# Designing a nanobody against a Chryseobacterium T9SS domain protein

The target is a T9SS C-terminal target domain-containing protein from Chryseobacterium nematophagum, and the sequence used may be a single domain of it.

Target sequence: MCSASINVLGLHDIAGVKNDIVDIFPTPTKDLITILSNENLKSYNIFDESGKMVLSFFFKGNKKEIDLSILKPGDYIIMIETETKTINKKIIKQ

The site is formed largely by strands, within the target's Lys52 to Phe59 and Lys63 to Asp67 stretches, together with loop residues such as Asp31, Ser69 and Ile70. It mixes hydrophobic and charged side chains.

The binder is a 119-residue nanobody, numbered sequentially rather than by an antibody scheme.

Starting design: QVKLQESGGGLVQPGGSLRLSCASSVPDFSLYAMGWYRQAPGKQRELVAGIFSTGSTGYADSVKGRFTISRDDAKNTVFLQMNSLTTEDTAVYYCNAIDQRRVIARRYWGQGTQVTVSS

A model of the two together, with the target as the first chain:
Amino acid sequence: MCSASINVLGLHDIAGVKNDIVDIFPTPTKDLITILSNENLKSYNIFDESGKMVLSFFFKGNKKEIDLSILKPGDYIIMIETETKTINKKIIKQ
Amino acid sequence: QVKLQESGGGLVQPGGSLRLSCASSVPDFSLYAMGWYRQAPGKQRELVAGIFSTGSTGYADSVKGRFTISRDDAKNTVFLQMNSLTTEDTAVYYCNAIDQRRVIARRYWGQGTQVTVSS
């Protein structure tokens, strides 16, 4: 019960090496995504396929739900700044 | 209480224009993303247009070039200018506001305004 993290559902790696400190789900999504981070978040920015910024927020915390319902279906990039890293991930909006 | 109230709907002939308005009581209106959706009889509600707090806009392909979303943050109002209307634009149009500042996003809807395009 207190040994291993749930590696299938989380961002935690065994032995202290992290391949990805931020997890974003679900993708594809119909309207909501969740950011989970092992570190405090500082900001996130979402860009459409043309590189136009459609959403930008400063946020402190380890978990953030983002409502994408007013985005048209398509591919988006979310750029996430944590205390130590900048991470880009793809979002598929249906 | 957050209230969104649509107005400006009505009956219009094909090729005509309407301007919808959505008056809002949300605090800090300029920080909200605002949108217009529509629902025709027997169809699912669909996004028509969105405008973000950044000022960026997005449109459904079926309305691009004919509809324009805009906002007046001083009046807490979002608008939808609808030009070159066709019978396929007949629907109830709903205003939507999204508060993204919280850990869990909050979504608010108006009651809708009927737009009917008919000769």
């Amino acid at each position: 019960m207190c040994s291993a993290s749930i590696n299938v559902l989380g961002l935690h790696d065994i032995a202290g090496v992290k391949n990805d400190i931020v997890d974003i789900f679900p993708t594809p999504t119909k309207d909501l995504i969740t950011i989970l981070s092992n570190e405090n978040l500082k900001s996130y920015n979402i860009f459409d396929e043309s590189g136009k910024m459609v959403l930008s927020f400063f946020f402190k915390g380890n978990k953030k739900e983002i409502d994408l319902s007013i985005l048209k279906p398509g591919d988006y990039i979310i750029m996430i700044e944590t205390e130590t890293k900048t991470i880009n991930k793809k979002i598929i909006k249906q | 209480q957050v209230k969104l109230q649509e107005s400006g709907g009505g009956l219009v002939q094909p090729g005509g224009s309407l301007r919808l308005s959505c008056a809002s009581s949300v605090p800090d209106f300029s920080l909200y993303a605002m949108g217009w959706y529509r629902q025709a009889p027997g169809k699912q509600r669909e996004l028509v247009a969105g405008i973000f707090s950044t000022g960026s806009t997005g449109y459904a392909d079926s309305v691009k070039g004919r509809f324009t979303i805009s906002r007046d943050d001083a009046k807490n109002t979002v608008f939808l200018q609808m030009n070159s209307l066709t019978t396929e634009d007949t629907a109830v149009y709903y205003c939507n506001a999204i508060d993204q500042r919280r850990v869990i996003a909050r979504r608010y809807w108006g009651q809708g305004t009927q737009v009917t395009v008919s000769s």

Every structure and binding effect here is computed, and however believable, none has been measured. Each step mutates the running best and is compared with it. At first that is the starting design, which has no reliable predicted placement on the target.

## Step 1

What does Arg101Val, in the nanobody's CDR3, do to computed binding?

It goes up. The nanobody now takes a defined position, with Val101 against the target's Phe57. A compact hydrophobic side chain probably suits that aromatic ring better than a long, charged one. This design becomes the running best.

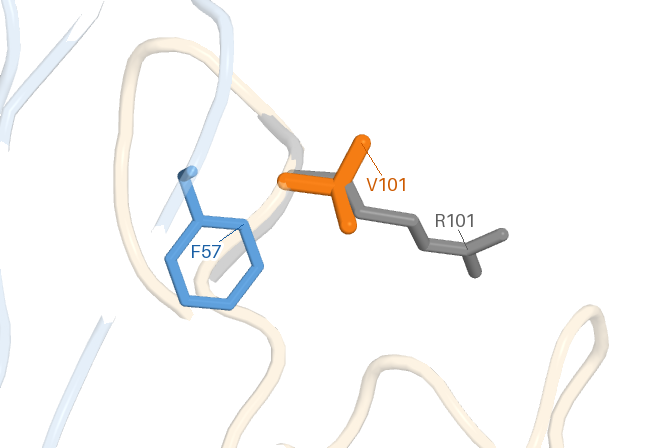
Arg101Val beside the target's Phe57, with the old side chain in gray, the new one in orange and target residues in blue. Dashes in these pictures mark polar contacts in a single prediction; the text goes by what most predictions agree on, which may be fewer bonds.

## Step 2

What follows from Gly35Leu/Val103Leu, in CDR1 and CDR3?

Computed binding falls steeply, and both mutations are discarded. The nanobody's Val103 rests on the target's Phe59 and shares a backbone hydrogen bond with its Glu65, while Gly35 has no consistent target contact. The variant cannot be placed reliably. Leucine might disturb the CDR3 fit or crowd the nanobody's own structure at position 35, but the pair cannot separate these explanations.

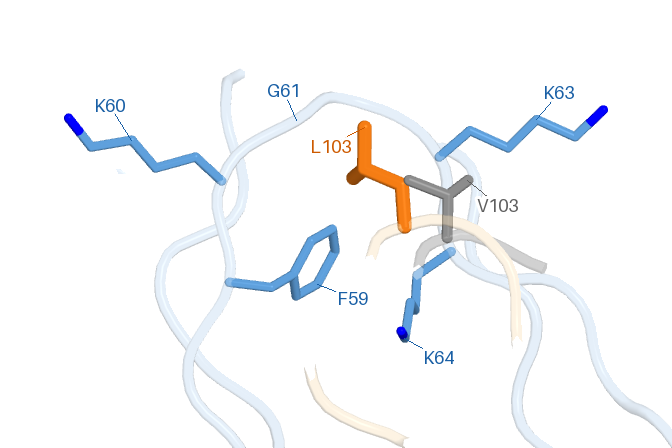
Val103Leu with the target's Phe59, Lys63 and Lys64.

## Step 3

How does the CDR3 mutation Arg107Asn fare?

It sends computed binding sharply down and is not kept. The nanobody's Arg107 lies against the target's Asp31 and Asp67 and forms salt bridges with both. Asparagine is shorter and neutral, so it cannot supply that charge pairing, which likely explains why the model no longer finds a dependable pose.

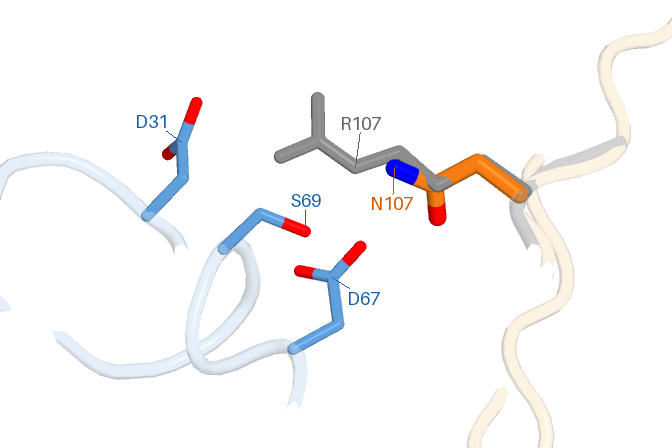
Arg107Asn overlaid on the earlier pose, near the target's Asp31, Asp67 and Ser69.

## Step 4

What is the effect of Arg102Pro in CDR3?

Computed binding stays about level, so the running best keeps its arginine. Either residue hydrogen-bonds to the target's Lys64 through its own backbone, suggesting that the arginine side chain is dispensable. Elsewhere, the nanobody loses hydrogen bonds from Thr54 to the target's Val54 backbone and from Ala105 to the target's Glu65, along with Arg107's packing against the target's Asp31. These losses may offset any benefit of a stiffer loop.

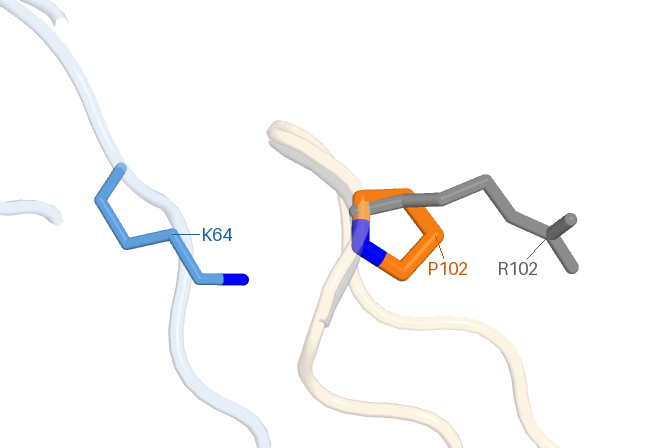
Arg102Pro next to the target's Lys64.

## Step 5

Over in CDR2, what comes of Ser56Gly?

Computed binding goes down, and the serine stays. The nanobody's Ser56 touches the target's Lys52 and hydrogen-bonds to the backbone of its Met53. Glycine removes the hydroxyl and adds flexibility, and either could be why the placement becomes uncertain.

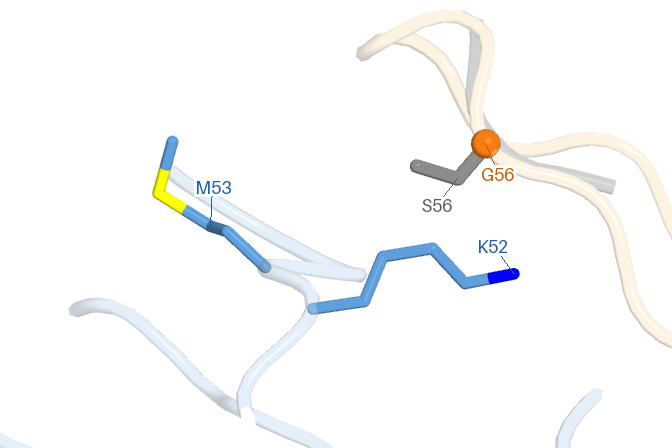
Ser56Gly with the target's Lys52 and Met53.

## Step 6

Which way does Gln100Arg, in CDR3, move computed binding?

Down, and by a wide margin, so it is set aside. The nanobody's Gln100 fits against the target's Phe57 and Asp67, hydrogen-bonding to the Asp67 backbone and, through its own backbone, to Lys64. No trustworthy pose remains with arginine. A nearby aspartate might seem to invite a positive charge, but the longer side chain probably cannot reproduce the amide's fit.

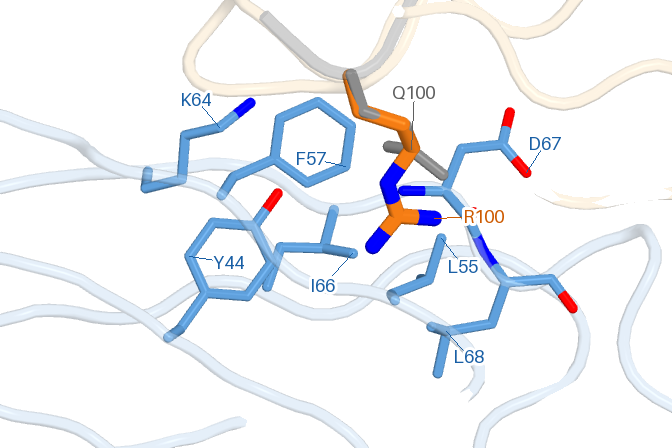
Gln100Arg overlaid on the earlier pose, among the target's Tyr44, Phe57, Lys64 and Asp67.

## Step 7

What happens with Arg107Ala?

A large drop in computed binding rules it out. Alanine can make neither of the salt bridges to the target's Asp31 and Asp67, and the complex loses its defined arrangement. Since a polar and a nonpolar replacement both cost so much, arginine's charge and reach seem to be what matter.

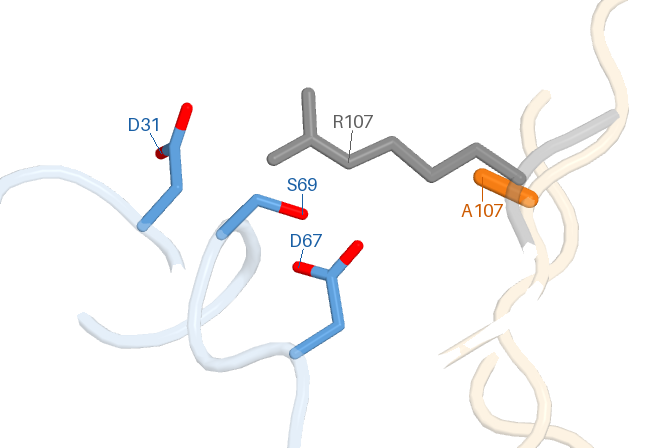
Arg107Ala overlaid on the earlier pose, facing the target's Asp31, Asp67 and Ser69.

## Step 8

How does CDR3 respond to Gln100Asn/Ala105Pro?

Computed binding rises, and both mutations join the running best. The nanobody's Asn100 keeps glutamine's contacts, adds packing with the target's Ile66, and gains a hydrogen bond from its backbone to the target's Tyr44. Pro105 gives up alanine's backbone hydrogen bond to the target's Glu65, but now lies along Glu65 and Ile66 as well as Asp67.

Elsewhere, the nanobody's Thr54 loses its hydrogen bond to the target's Val54 backbone, and Arg107 keeps its salt bridges without the close packing. A shorter amide and a rigid ring may seat the loop better, though neither can be credited alone.

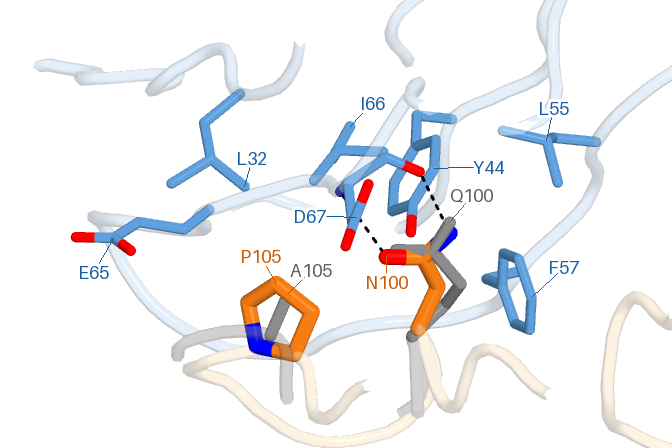
Gln100Asn/Ala105Pro with the target's Tyr44, Phe57, Glu65, Ile66 and Asp67.

## Step 9

Where does Asn100Lys take the design?

Computed binding plunges, so asparagine is retained. The nanobody's Asn100 nestles among the target's Phe57, Ile66 and Asp67 and hydrogen-bonds to the Asp67 backbone. With lysine, as with arginine earlier, the pose is unresolved. This spot appears to suit a neutral amide much better than a long cation.

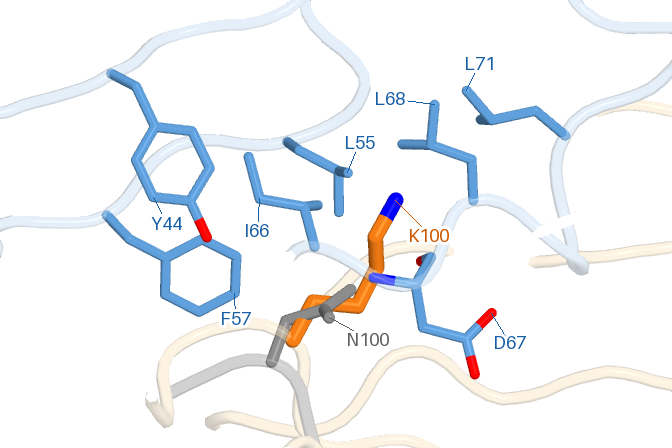
Asn100Lys overlaid on the earlier pose, near the target's Tyr44, Phe57, Ile66 and Asp67.

## Step 10

What does Ser53Thr/Val103Ile, spanning CDR2 and CDR3, bring?

There is no real change in computed binding, and neither mutation is adopted. The nanobody's Thr53 sits against the target's Phe57, which serine only grazes. Ile103 preserves valine's contact with the target's Phe59 and its backbone hydrogen bond with Glu65. Both positions seem to have room for slightly more bulk, with no net reward.

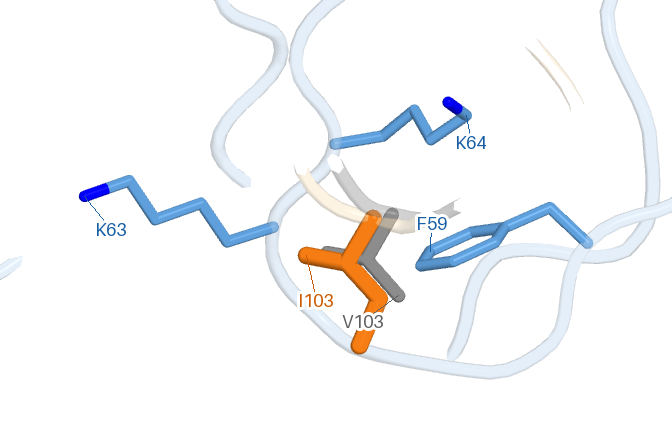
Val103Ile with the target's Phe59, Lys63 and Lys64.

## Step 11

What is the result of Ile98Val/Asn100Tyr, both in CDR3?

Computed binding goes far down, and the pair is dropped. The nanobody's Ile98 leans on the target's Asp67 and Ile70, and valine would shorten that reach. Tyrosine puts a large ring where Asn100 bonds to the target's backbone. The variant has no settled pose. Crowding at position 100 would agree with the arginine and lysine results, but Ile98Val may share the blame.

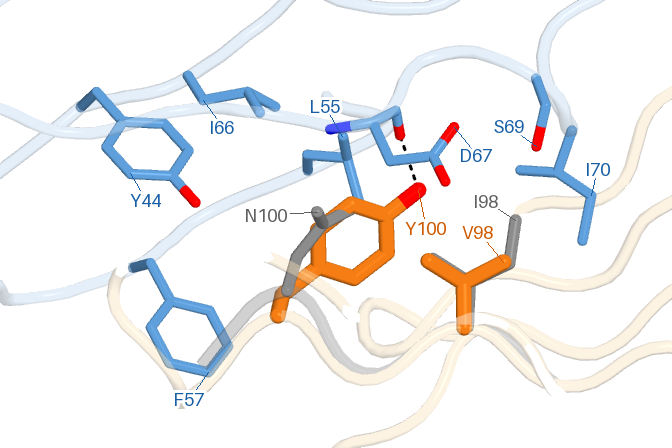
Ile98Val/Asn100Tyr with the target's Tyr44, Phe57, Asp67 and Ile70.

## Step 12

How does Val103Pro compare with the running best?

Computed binding is essentially unchanged, and valine remains. The nanobody's Pro103 still meets the target's Phe59 and keeps the backbone hydrogen bond with Glu65, presumably through its carbonyl, since proline has no amide hydrogen. This tolerance casts some suspicion on Gly35Leu in step 2, although leucine at 103 is never tested alone.

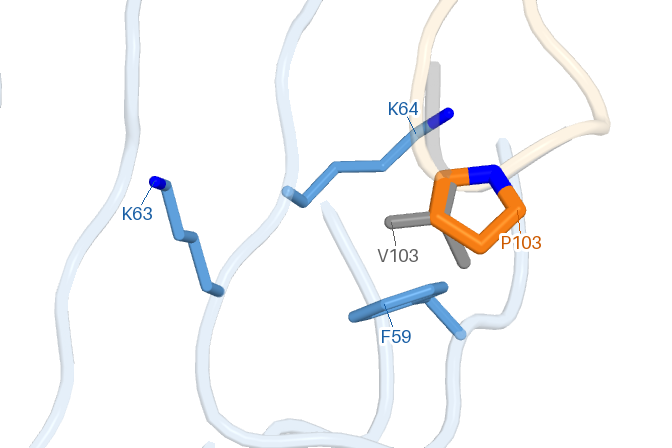
Val103Pro beside the target's Phe59, Lys63 and Lys64.

## Step 13

What does Phe52Tyr do in CDR2?

It lifts computed binding and is carried forward. Both rings lie against the target's Val54, Ile70 and Leu71, a hydrophobic patch well suited to an aromatic side chain. The added hydroxyl shows no new hydrogen bond to the target, so the contacts leave the gain unexplained.

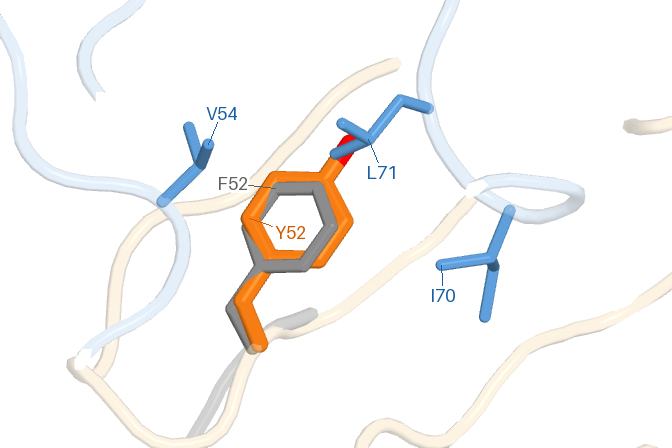
Phe52Tyr with the target's Val54, Ile70 and Leu71.

## Step 14

What happens when the mutation is Arg107Asp?

Computed binding drops heavily, and arginine keeps its place. A negative charge replaces the positive partner of the target's Asp31 and Asp67, and no convincing pose emerges. Repulsion may contribute, but the neutral replacements also fare very poorly, so losing the salt bridges could be enough.

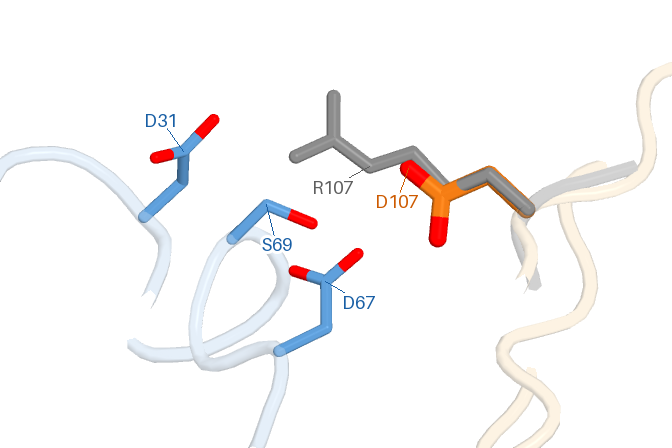
Arg107Asp overlaid on the earlier pose, near the target's Asp31, Asp67 and Ser69.

## Step 15

How does Gly50Ala, in CDR2, affect the design?

It brings computed binding a long way down and is rejected. The nanobody's Gly50 only brushes the target's Ile70, yet one added methyl group leaves the placement in doubt. Glycine may be valuable for the space it leaves, either for Ile70 or for neighboring nanobody side chains.

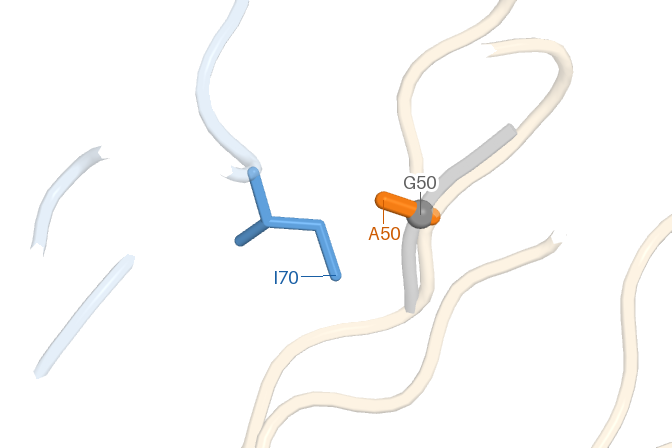
Gly50Ala overlaid on the earlier pose, beside the target's Ile70.

## Step 16

What does Arg102Pro do in the current running best?

This time computed binding goes up, and the proline is kept. The backbone hydrogen bond to the target's Lys64 persists, and nothing is lost elsewhere. The contacts that this mutation cost in step 4 already disappear in step 8, so any benefit from stiffening CDR3 may now come without that price. A mutation's effect can depend on the sequence around it.

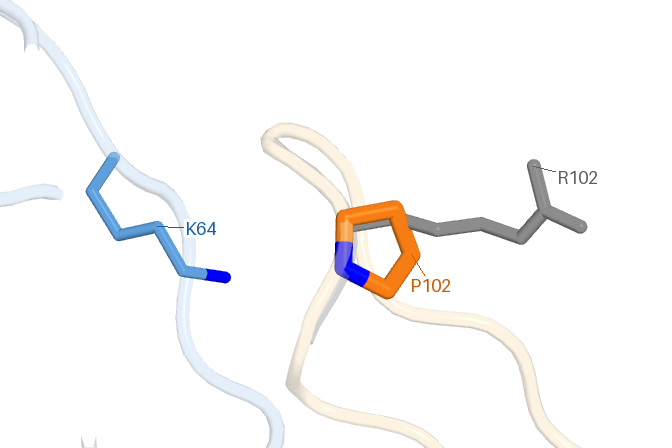
Arg102Pro with the target's Lys64.

## Step 17

What is the outcome of Gly50Asn?

Computed binding declines sharply, leaving the running best as it is. The light contact between the nanobody's Gly50 and the target's Ile70 gives way to an undetermined pose. Small, nonpolar alanine and larger, polar asparagine behave alike, which points to a lack of room, or a need for glycine's backbone freedom.

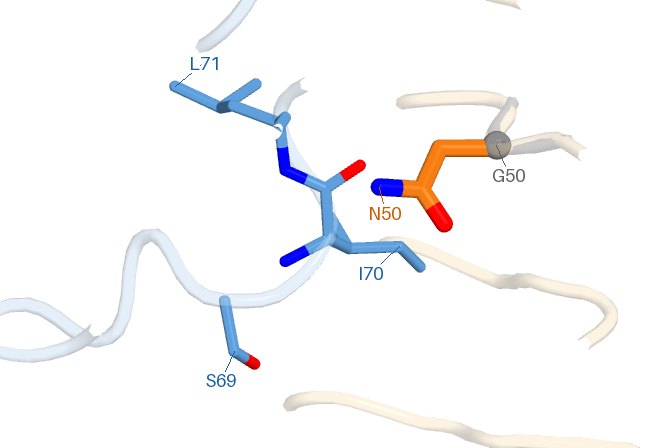
Gly50Asn overlaid on the earlier pose, near the target's Ser69, Ile70 and Leu71.

## The resulting design and what the target favors

The best design overall comes from step 16 and carries Phe52Tyr/Gln100Asn/Arg101Val/Arg102Pro/Ala105Pro. Its computed binding is far above the start's, and its interface is predicted with confidence.

Final design: QVKLQESGGGLVQPGGSLRLSCASSVPDFSLYAMGWYRQAPGKQRELVAGIYSTGSTGYADSVKGRFTISRDDAKNTVFLQMNSLTTEDTAVYYCNAIDNVPVIPRRYWGQGTQVTVSS

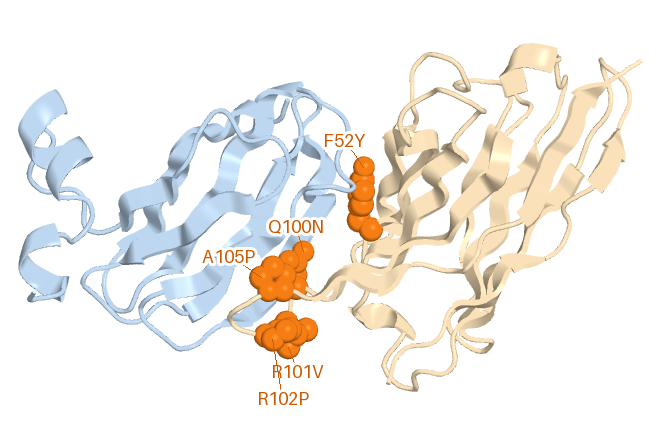
The whole final complex, with the target in pale blue, the nanobody in pale orange and the side chains that differ from the start as orange spheres.

The predictions favor a CDR3 that fits closely along the target's strands. They call for a neutral amide at nanobody position 100 to reach the target's Asp67 backbone, a compact hydrophobe at 101 against its Phe57, and arginine at 107 to pair with its Asp31 and Asp67. Position 103 accepts valine, isoleucine or proline against the target's Phe59. Proline is favored at 102 in the later sequence, and at 105 in combination with Asn100.

Around the target's Ile70, the predictions favor tyrosine at nanobody position 52 and glycine at 50. The nanobody's Ala33, Leu47 and Ile98 also contact Ile70, and its framework Tyr37 hydrogen-bonds to the target's Ser69 backbone, though none of these four is tested alone. In CDR2, the small hydroxyl side chains of Thr54 and Ser56 bond to the target's Met53 backbone.

The changes to avoid, by these predictions, are adding a side chain at nanobody position 50, removing the one at 56, placing a long cation or possibly a large ring at 100, and giving up the positive charge at 107.